# Varying a minibinder against archaeal NusA

A leucine on a strand near the N terminus marks this site on the archaeal probable transcription termination protein NusA. The starting 83-residue minibinder meets it twice, pairing a strand with its backbone and laying a helix against its side chain. The structures and binding effects described here are plausible, but all are computed, not measured.

Target sequence: MAADIVLTEDTLRYIALFQQLTHTNAVDCMETEDKLVFVVENGQGNIAVGKKGEHVIKLKDMTGKNIQVVEYSDDPQQFVMNVFHIYGPQKVVIEQRGNITHATVTVDPKLKGRAIGKAGKNLRIARDIVNRHHDIQSISVD

Starting binder: HLSLEEKIERLFILLFRMFEIAWGRAKHYRREKKRNLRVLSEDGKKEFVVDDSTAGIPNDDLKEMLQAYAMELFEAQVRKLKQ

Modelled complex:
Amino acid sequence: MAADIVLTEDTLRYIALFQQLTHTNAVDCMETEDKLVFVVENGQGNIAVGKKGEHVIKLKDMTGKNIQVVEYSDDPQQFVMNVFHIYGPQKVVIEQRGNITHATVTVDPKLKGRAIGKAGKNLRIARDIVNRHHDIQSISVD
Amino acid sequence: HLSLEEKIERLFILLFRMFEIAWGRAKHYRREKKRNLRVLSEDGKKEFVVDDSTAGIPNDDLKEMLQAYAMELFEAQVRKLKQ
Repeated sequence: MAADIVLTEDTLRYIALFQQLTHTNAVDCMETEDKLVFVVENGQGNIAVGKKGEHVIKLKDMTGKNIQVVEYSDDPQQFVMNVFHIYGPQKVVIEQRGNITHATVTVDPKLKGRAIGKAGKNLRIARDIVNRHHDIQSISVD
Repeated sequence: HLSLEEKIERLFILLFRMFEIAWGRAKHYRREKKRNLRVLSEDGKKEFVVDDSTAGIPNDDLKEMLQAYAMELFEAQVRKLKQ
């Protein structure tokens, strides 16, 4: 059974601030201890980041948290690609493994360690944001 | 420095944007039918839920219920500003 999706006043405020600053449409915000992940409408990722990352830098200054911008996609494979964008994704394979749907992401070998993160932190964040929007329960990085 | 009236106006604009976002997500998860949506107040004491219990409610009525919830949150924030 999938967990309930929770939106708080704080995440809705982050979304509103983000939209005002970037002039893009954000469909979701997920907050972790030191990161905010914004999911923006398809095609708006570069606009949201801004020239040389100016919007991301300003949002980081304002919130004190690292900012990740992810483009939404109705296609689960493309959405996983978008979530891993900063790690040089080369290939995503989605398959059924018993009762669960698993995504295997091939990334730039030089960036695999960063894609997983210390103690698997980045991979868990990626899995959580993917599962909020698509029926994918596990992710591994090759 | 913003006046009280300016603060309330900015709060209302923010709440309106928050409502639009929340309604978009409510429609999405209602259509998906796989996951429930909870929209929590700042202190976690109030919530708006889209789940099986709301499945038979027409979209227009559900939207109105969410609008009422959003207005309740706005009024609470206005009371905080006036203190």

Each design is made from, and compared with, the best so far, called the incumbent. Residues belong to the binder unless marked as the target's.

1. With Asn36Ile, the incumbent is predicted to remain by far the better binder. Asn36 hydrogen-bonds to target Asp4 and pairs its backbone with target Ile5. The variant has no reliable pose, so the cause is uncertain, but isoleucine cannot offer the aspartate a side-chain hydrogen bond.

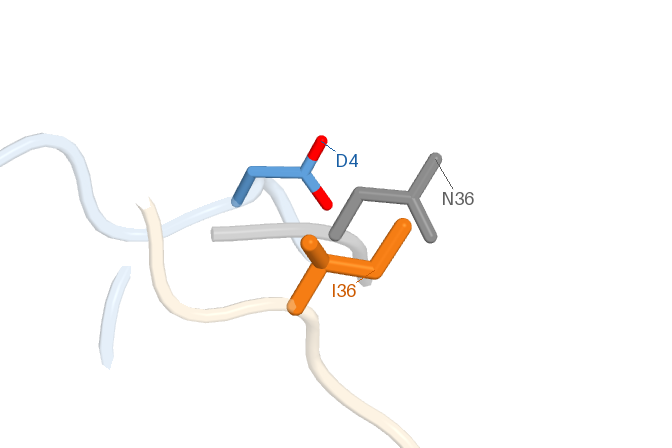
Asn36Ile near target Asp4, with the old side chain gray, the new one orange and the target blue. These views use one predicted model apiece and draw its polar contacts as dashes; the text goes by what most predictions agree on, which may be fewer bonds.

2. The predicted effect of Arg25Lys on binding is unfavorable. From the first helix, Arg25 lies against target Leu7 and hydrogen-bonds to target His133 and the backbone of target Val27. The lysine variant cannot be placed with confidence, suggesting that positive charge alone is not enough here.

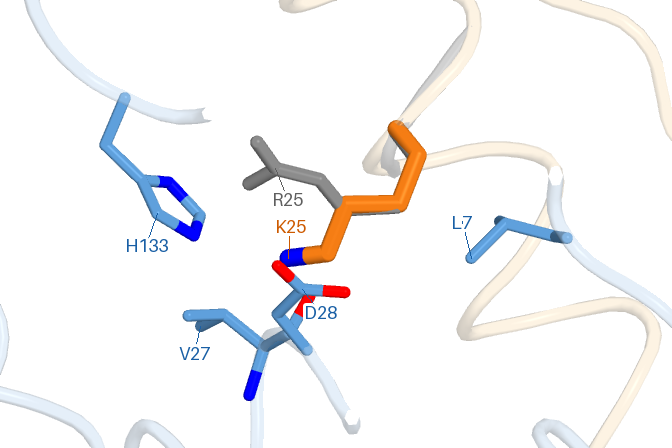
Arg25Lys laid onto the earlier pose, with target Leu7, Val27, Asp28 and His133.

3. Arg25Ile produces much tighter predicted binding. Isoleucine gives up the arginine's hydrogen bonds and nestles among target Leu7, Ile15 and Val27, while His28 gains contact with target Val27 and Tyr72. This hydrophobic patch probably suits a branched hydrocarbon better than a charge. The design becomes the incumbent.

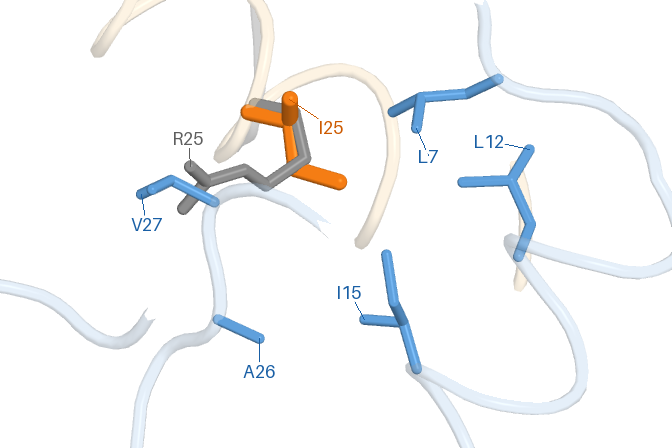
Arg25Ile among target Leu7, Ile15 and Val27, with the old binder laid onto the new pose.

4. If Leu37Lys+Leu40Val is made, the incumbent is expected to stay far ahead. Both leucines sit on the binder's strand, Leu37 against target Ile5 and Leu7, and Leu40 against target Val6. No dependable pose emerges. Lysine among hydrophobic groups is a plausible culprit, but the two substitutions are not separated.

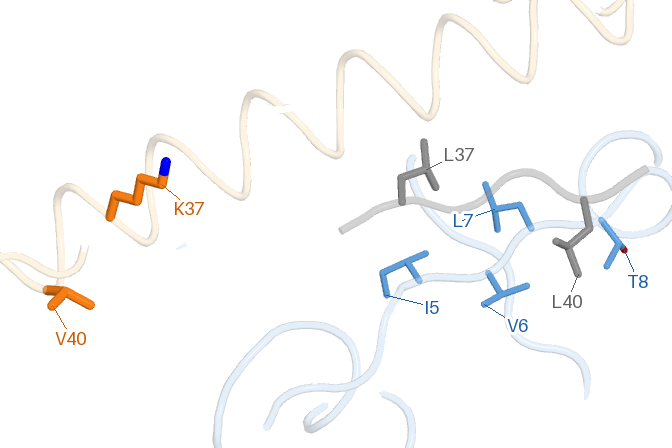
Leu37Lys+Leu40Val laid onto the earlier pose, along target Ile5 to Thr8.

5. The computed effect of Ile21Met+His28Phe is roughly nil. Methionine keeps contact with target Ile15 and Ala16 and adds target Leu12; phenylalanine keeps target Val27 and Tyr72 and adds target Glu41. Ile25, however, loses target Val27, so gains and losses may cancel. The incumbent stays.

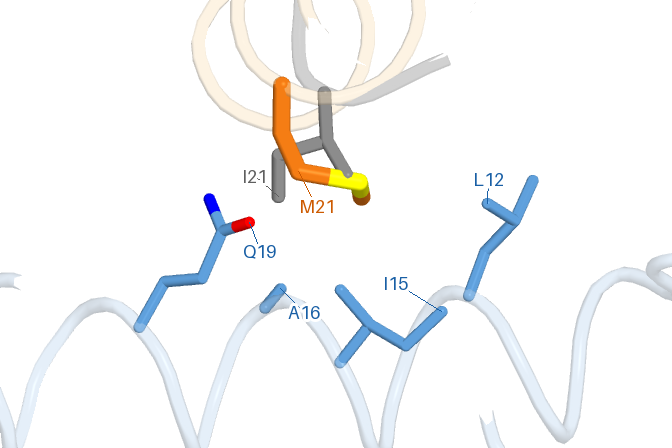
Ile21Met with target Leu12, Ile15, Ala16 and Gln19.

6. What His28Arg+Arg35Ser produces is much weaker modelled binding. Arg28 forms a salt bridge with target Glu41 but lacks the histidine's contact with target Tyr72. In the loop, Ser35 retains only target Ile5 and Arg132 from the arginine's broad network. Either loss could matter, and neither substitution is kept.

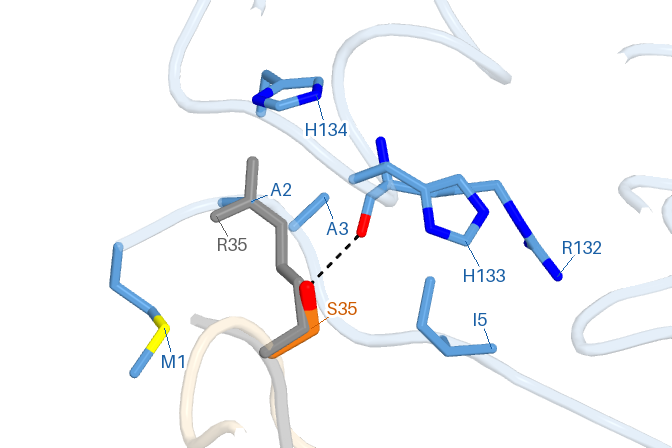
Arg35Ser with target Ala2, Ile5 and Arg132 to His134.

7. With Leu15Tyr, the incumbent is predicted to be outperformed. Leu15, on the first helix, has no lasting target contact, whereas tyrosine rests on target Glu9 and hydrogen-bonds to it and to target Arg13. Its longer reach and hydroxyl probably suit this charged helix surface. Leu15Tyr joins Arg25Ile in the new incumbent.

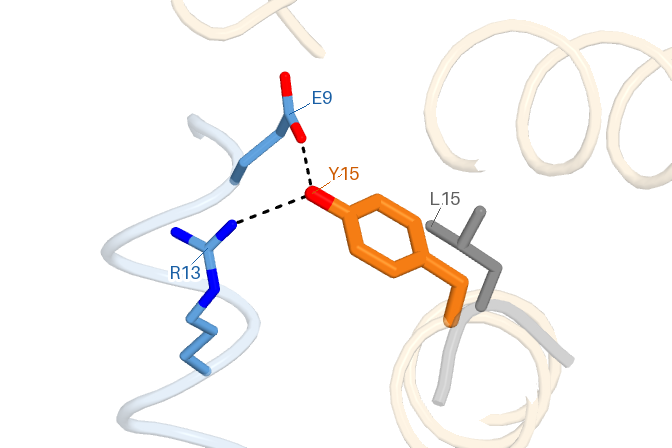
Leu15Tyr with target Glu9 and Arg13.

8. Arg35Ser+Ala70Met has little computed effect on binding. Serine again trims the loop's contacts, though Lys34 now engages target His134 and may compensate. Met70, on the second helix, only grazes target Leu12, where alanine had no stable contact. Arg35 looks dispensable here, but the incumbent stays.

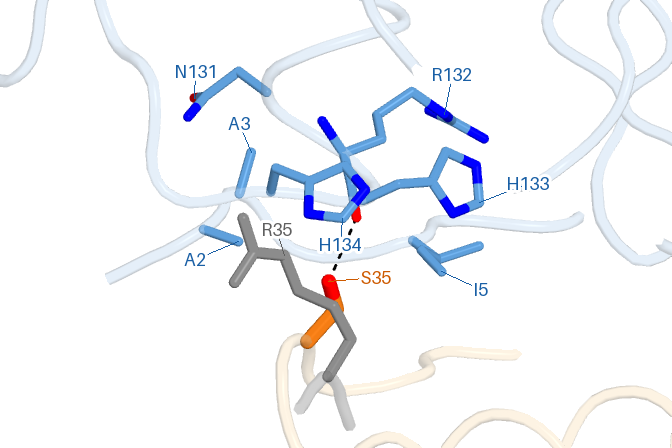
Arg35Ser with target Ala2, Ile5 and Asn131 to His134.

9. Arg35Ile+Arg38Asp yields far weaker predicted binding. The binder shifts, and Ile35 touches target Leu7 in place of the arginine's partners. Asp38 keeps backbone pairing with target Leu7 but loses it with target Ile5, along with packing on target Asp4 and Val6. Repulsion from that target aspartate may contribute, though neither substitution is tested alone.

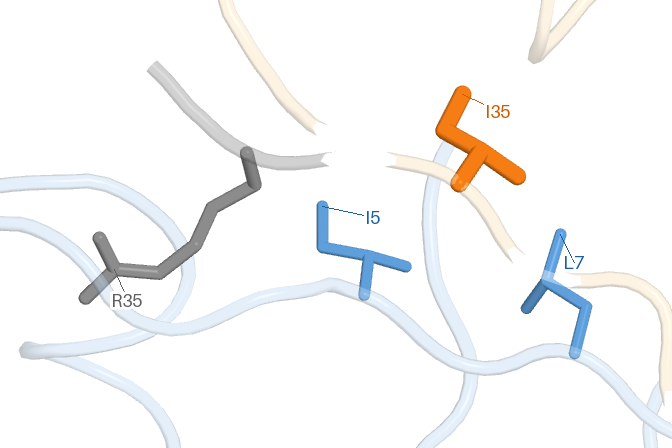
Arg35Ile with target Ile5 and Leu7, the old binder laid onto the new pose.

10. If Tyr29Val is made, the incumbent is about matched in predicted binding. Tyr29, on the first helix, contacts target Ile5 and His133 and hydrogen-bonds to the backbone of target Val27. Valine merely brushes target Ile5, while Ile21 regains target Leu12. The ring apparently adds little overall, and the incumbent is retained.

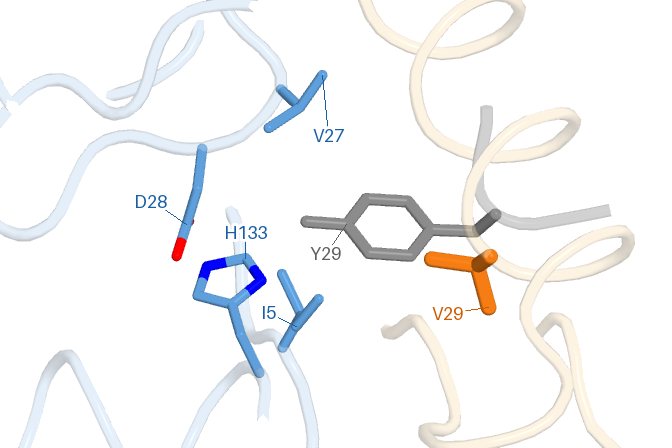
Tyr29Val with target Ile5, Val27, Asp28 and His133.

11. The predicted effect of Tyr29Val+Arg35Ser is favorable. Both smaller residues shed contacts, though Ser35 still touches target Ile5 and bonds to the backbone of target Arg132. Lys34 gains a backbone hydrogen bond with target Ala2. Since valine alone is neutral, serine helps in its company, perhaps by letting the loop settle. Both enter the incumbent.

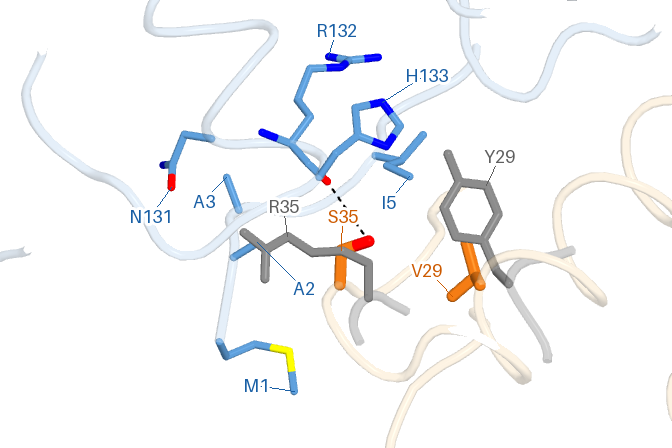
Tyr29Val+Arg35Ser with target Ala2, Ile5, Arg132 and His133.

12. Lys34Thr leaves modelled binding essentially unaltered. Threonine loses the lysine's links to target Asp74 and His134, bonds to the backbone of target His133, and preserves the backbone pairing with target Ala2. This loop position seems not to need lysine specifically. The incumbent stays.

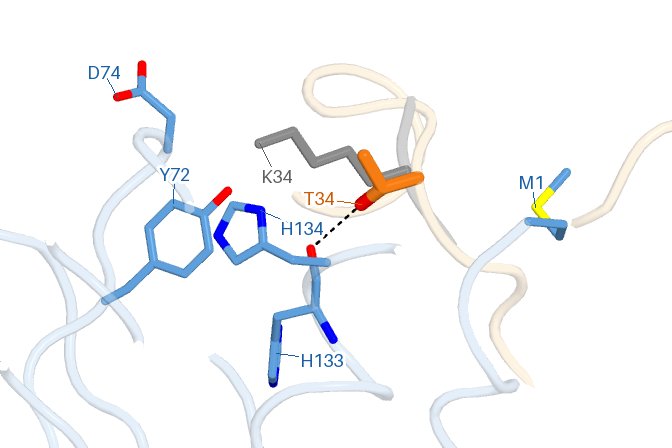
Lys34Thr with target Asp74, His133 and His134.

13. Against Ile25Glu+Lys34Tyr, the incumbent is predicted to be much the better binder. Glu25 touches target Ile5 and Leu7 but loses target Val27, and Ala22 parts from target Leu12. Tyr34 spreads across target Asn131 to Asp135. A carboxylate in the hydrophobic patch is the likelier problem, although the tyrosine cannot be cleared.

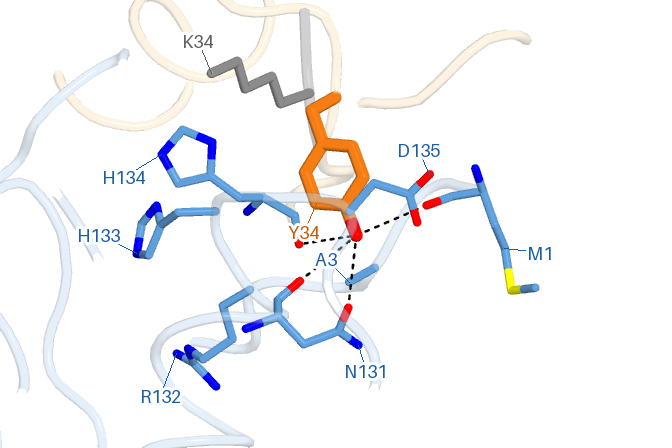
Lys34Tyr with target Asn131 to Asp135.

14. The computed effect of Ile25Lys is strongly unfavorable. Lysine trades packing on target Leu7 and Val27 for contact with target Ile5 and a hydrogen bond to the target Val27 backbone. His28 also loses target Val27 and Tyr72. This single substitution supports the inference that position 25 prefers a nonpolar side chain.

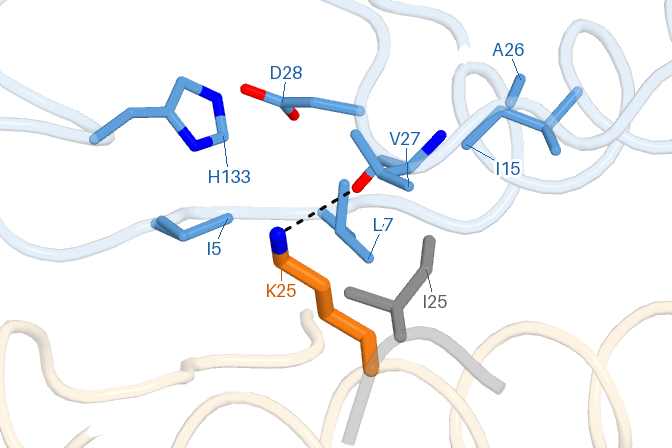
Ile25Lys with target Ile5, Leu7, Ile15 and Val27.

15. What Leu37Gly produces is far weaker predicted binding. The leucine's contacts with target Ile5 and Leu7 vanish, the binder moves, and Lys34 loses its hydrogen bonds to the target. Glycine probably both leaves a hydrophobic gap and makes the strand more flexible.

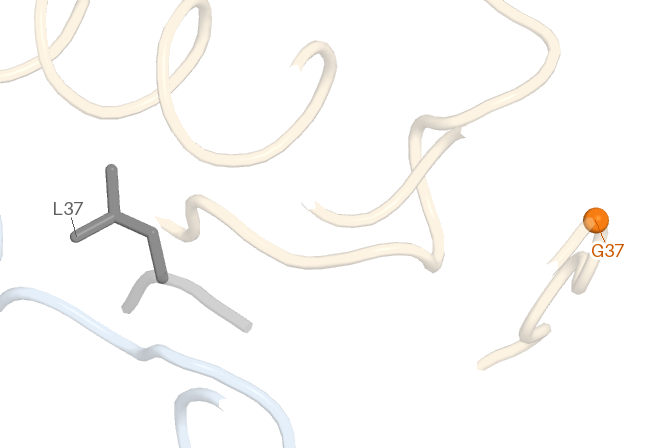
Leu37Gly, with the old binder laid onto the new pose and no target residue near enough to draw.

16. With Ser41Arg, the incumbent is expected to be about equalled as a binder. Either loop residue only skims target Glu9, and arginine forms no salt bridge. A nearby opposite charge is apparently not enough, and the substitution is not kept.

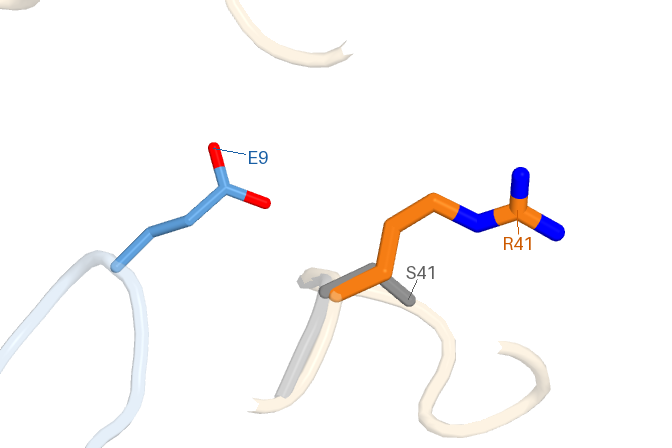
Ser41Arg with target Glu9.

17. The predicted effect of Ala22Val+Val39Tyr is close to null. Val22 rests on target Leu12 as alanine does, and Tyr39 turns a glancing contact with that leucine into a fuller one. Tyr15 and Met18 lose their contacts with target Arg13, possibly offsetting any gain. The incumbent stands.

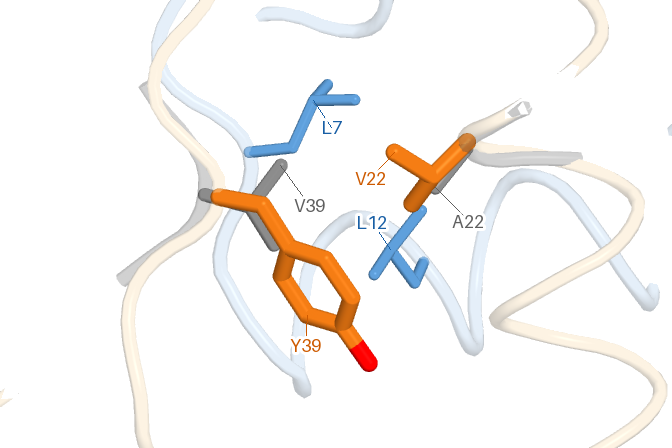
Ala22Val+Val39Tyr with target Leu7 and Leu12.

The best overall is design 11, which carries Leu15Tyr+Arg25Ile+Tyr29Val+Arg35Ser. Its interface is modelled with confidence, and its predicted binding is far better than the starting binder's.

Final binder: HLSLEEKIERLFILYFRMFEIAWGIAKHVRREKKSNLRVLSEDGKKEFVVDDSTAGIPNDDLKEMLQAYAMELFEAQVRKLKQ

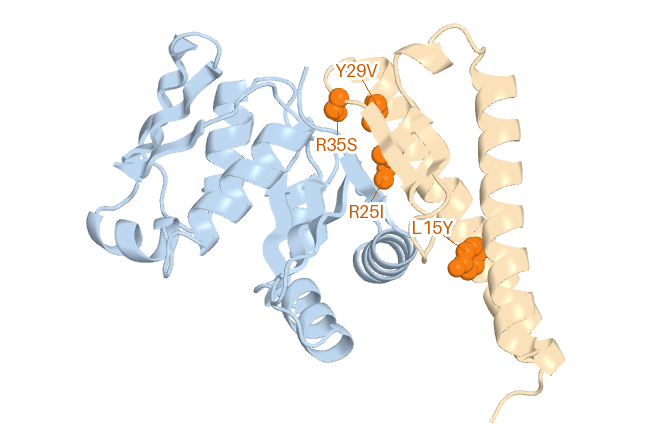
The final complex, with the target pale blue, the binder pale orange and the side chains that differ from the start as orange spheres.

The predictions favor a binder that pairs residues 36 to 40 with the target's strand and covers the hydrophobic patch beside it. That calls for nonpolar side chains such as Ile25, against target Leu7 and Val27, and Leu37, against target Ile5 and Leu7, with Met18, Ile21 and Ala22 surrounding target Leu12. At the polar edges they favor Tyr15, reaching target Glu9 and Arg13, and keeping Asn36 and Arg38 near target Asp4. Small residues do well together at 29 and 35, while added bulk at 21, 22, 39, 41 or 70 brings no evident benefit in the designs tried.

They argue against a charge at 25, glycine at 37 and isoleucine at 36. Lysine at 37, aspartate at 38 and arginine at 28 also look risky, though each appears only alongside another substitution.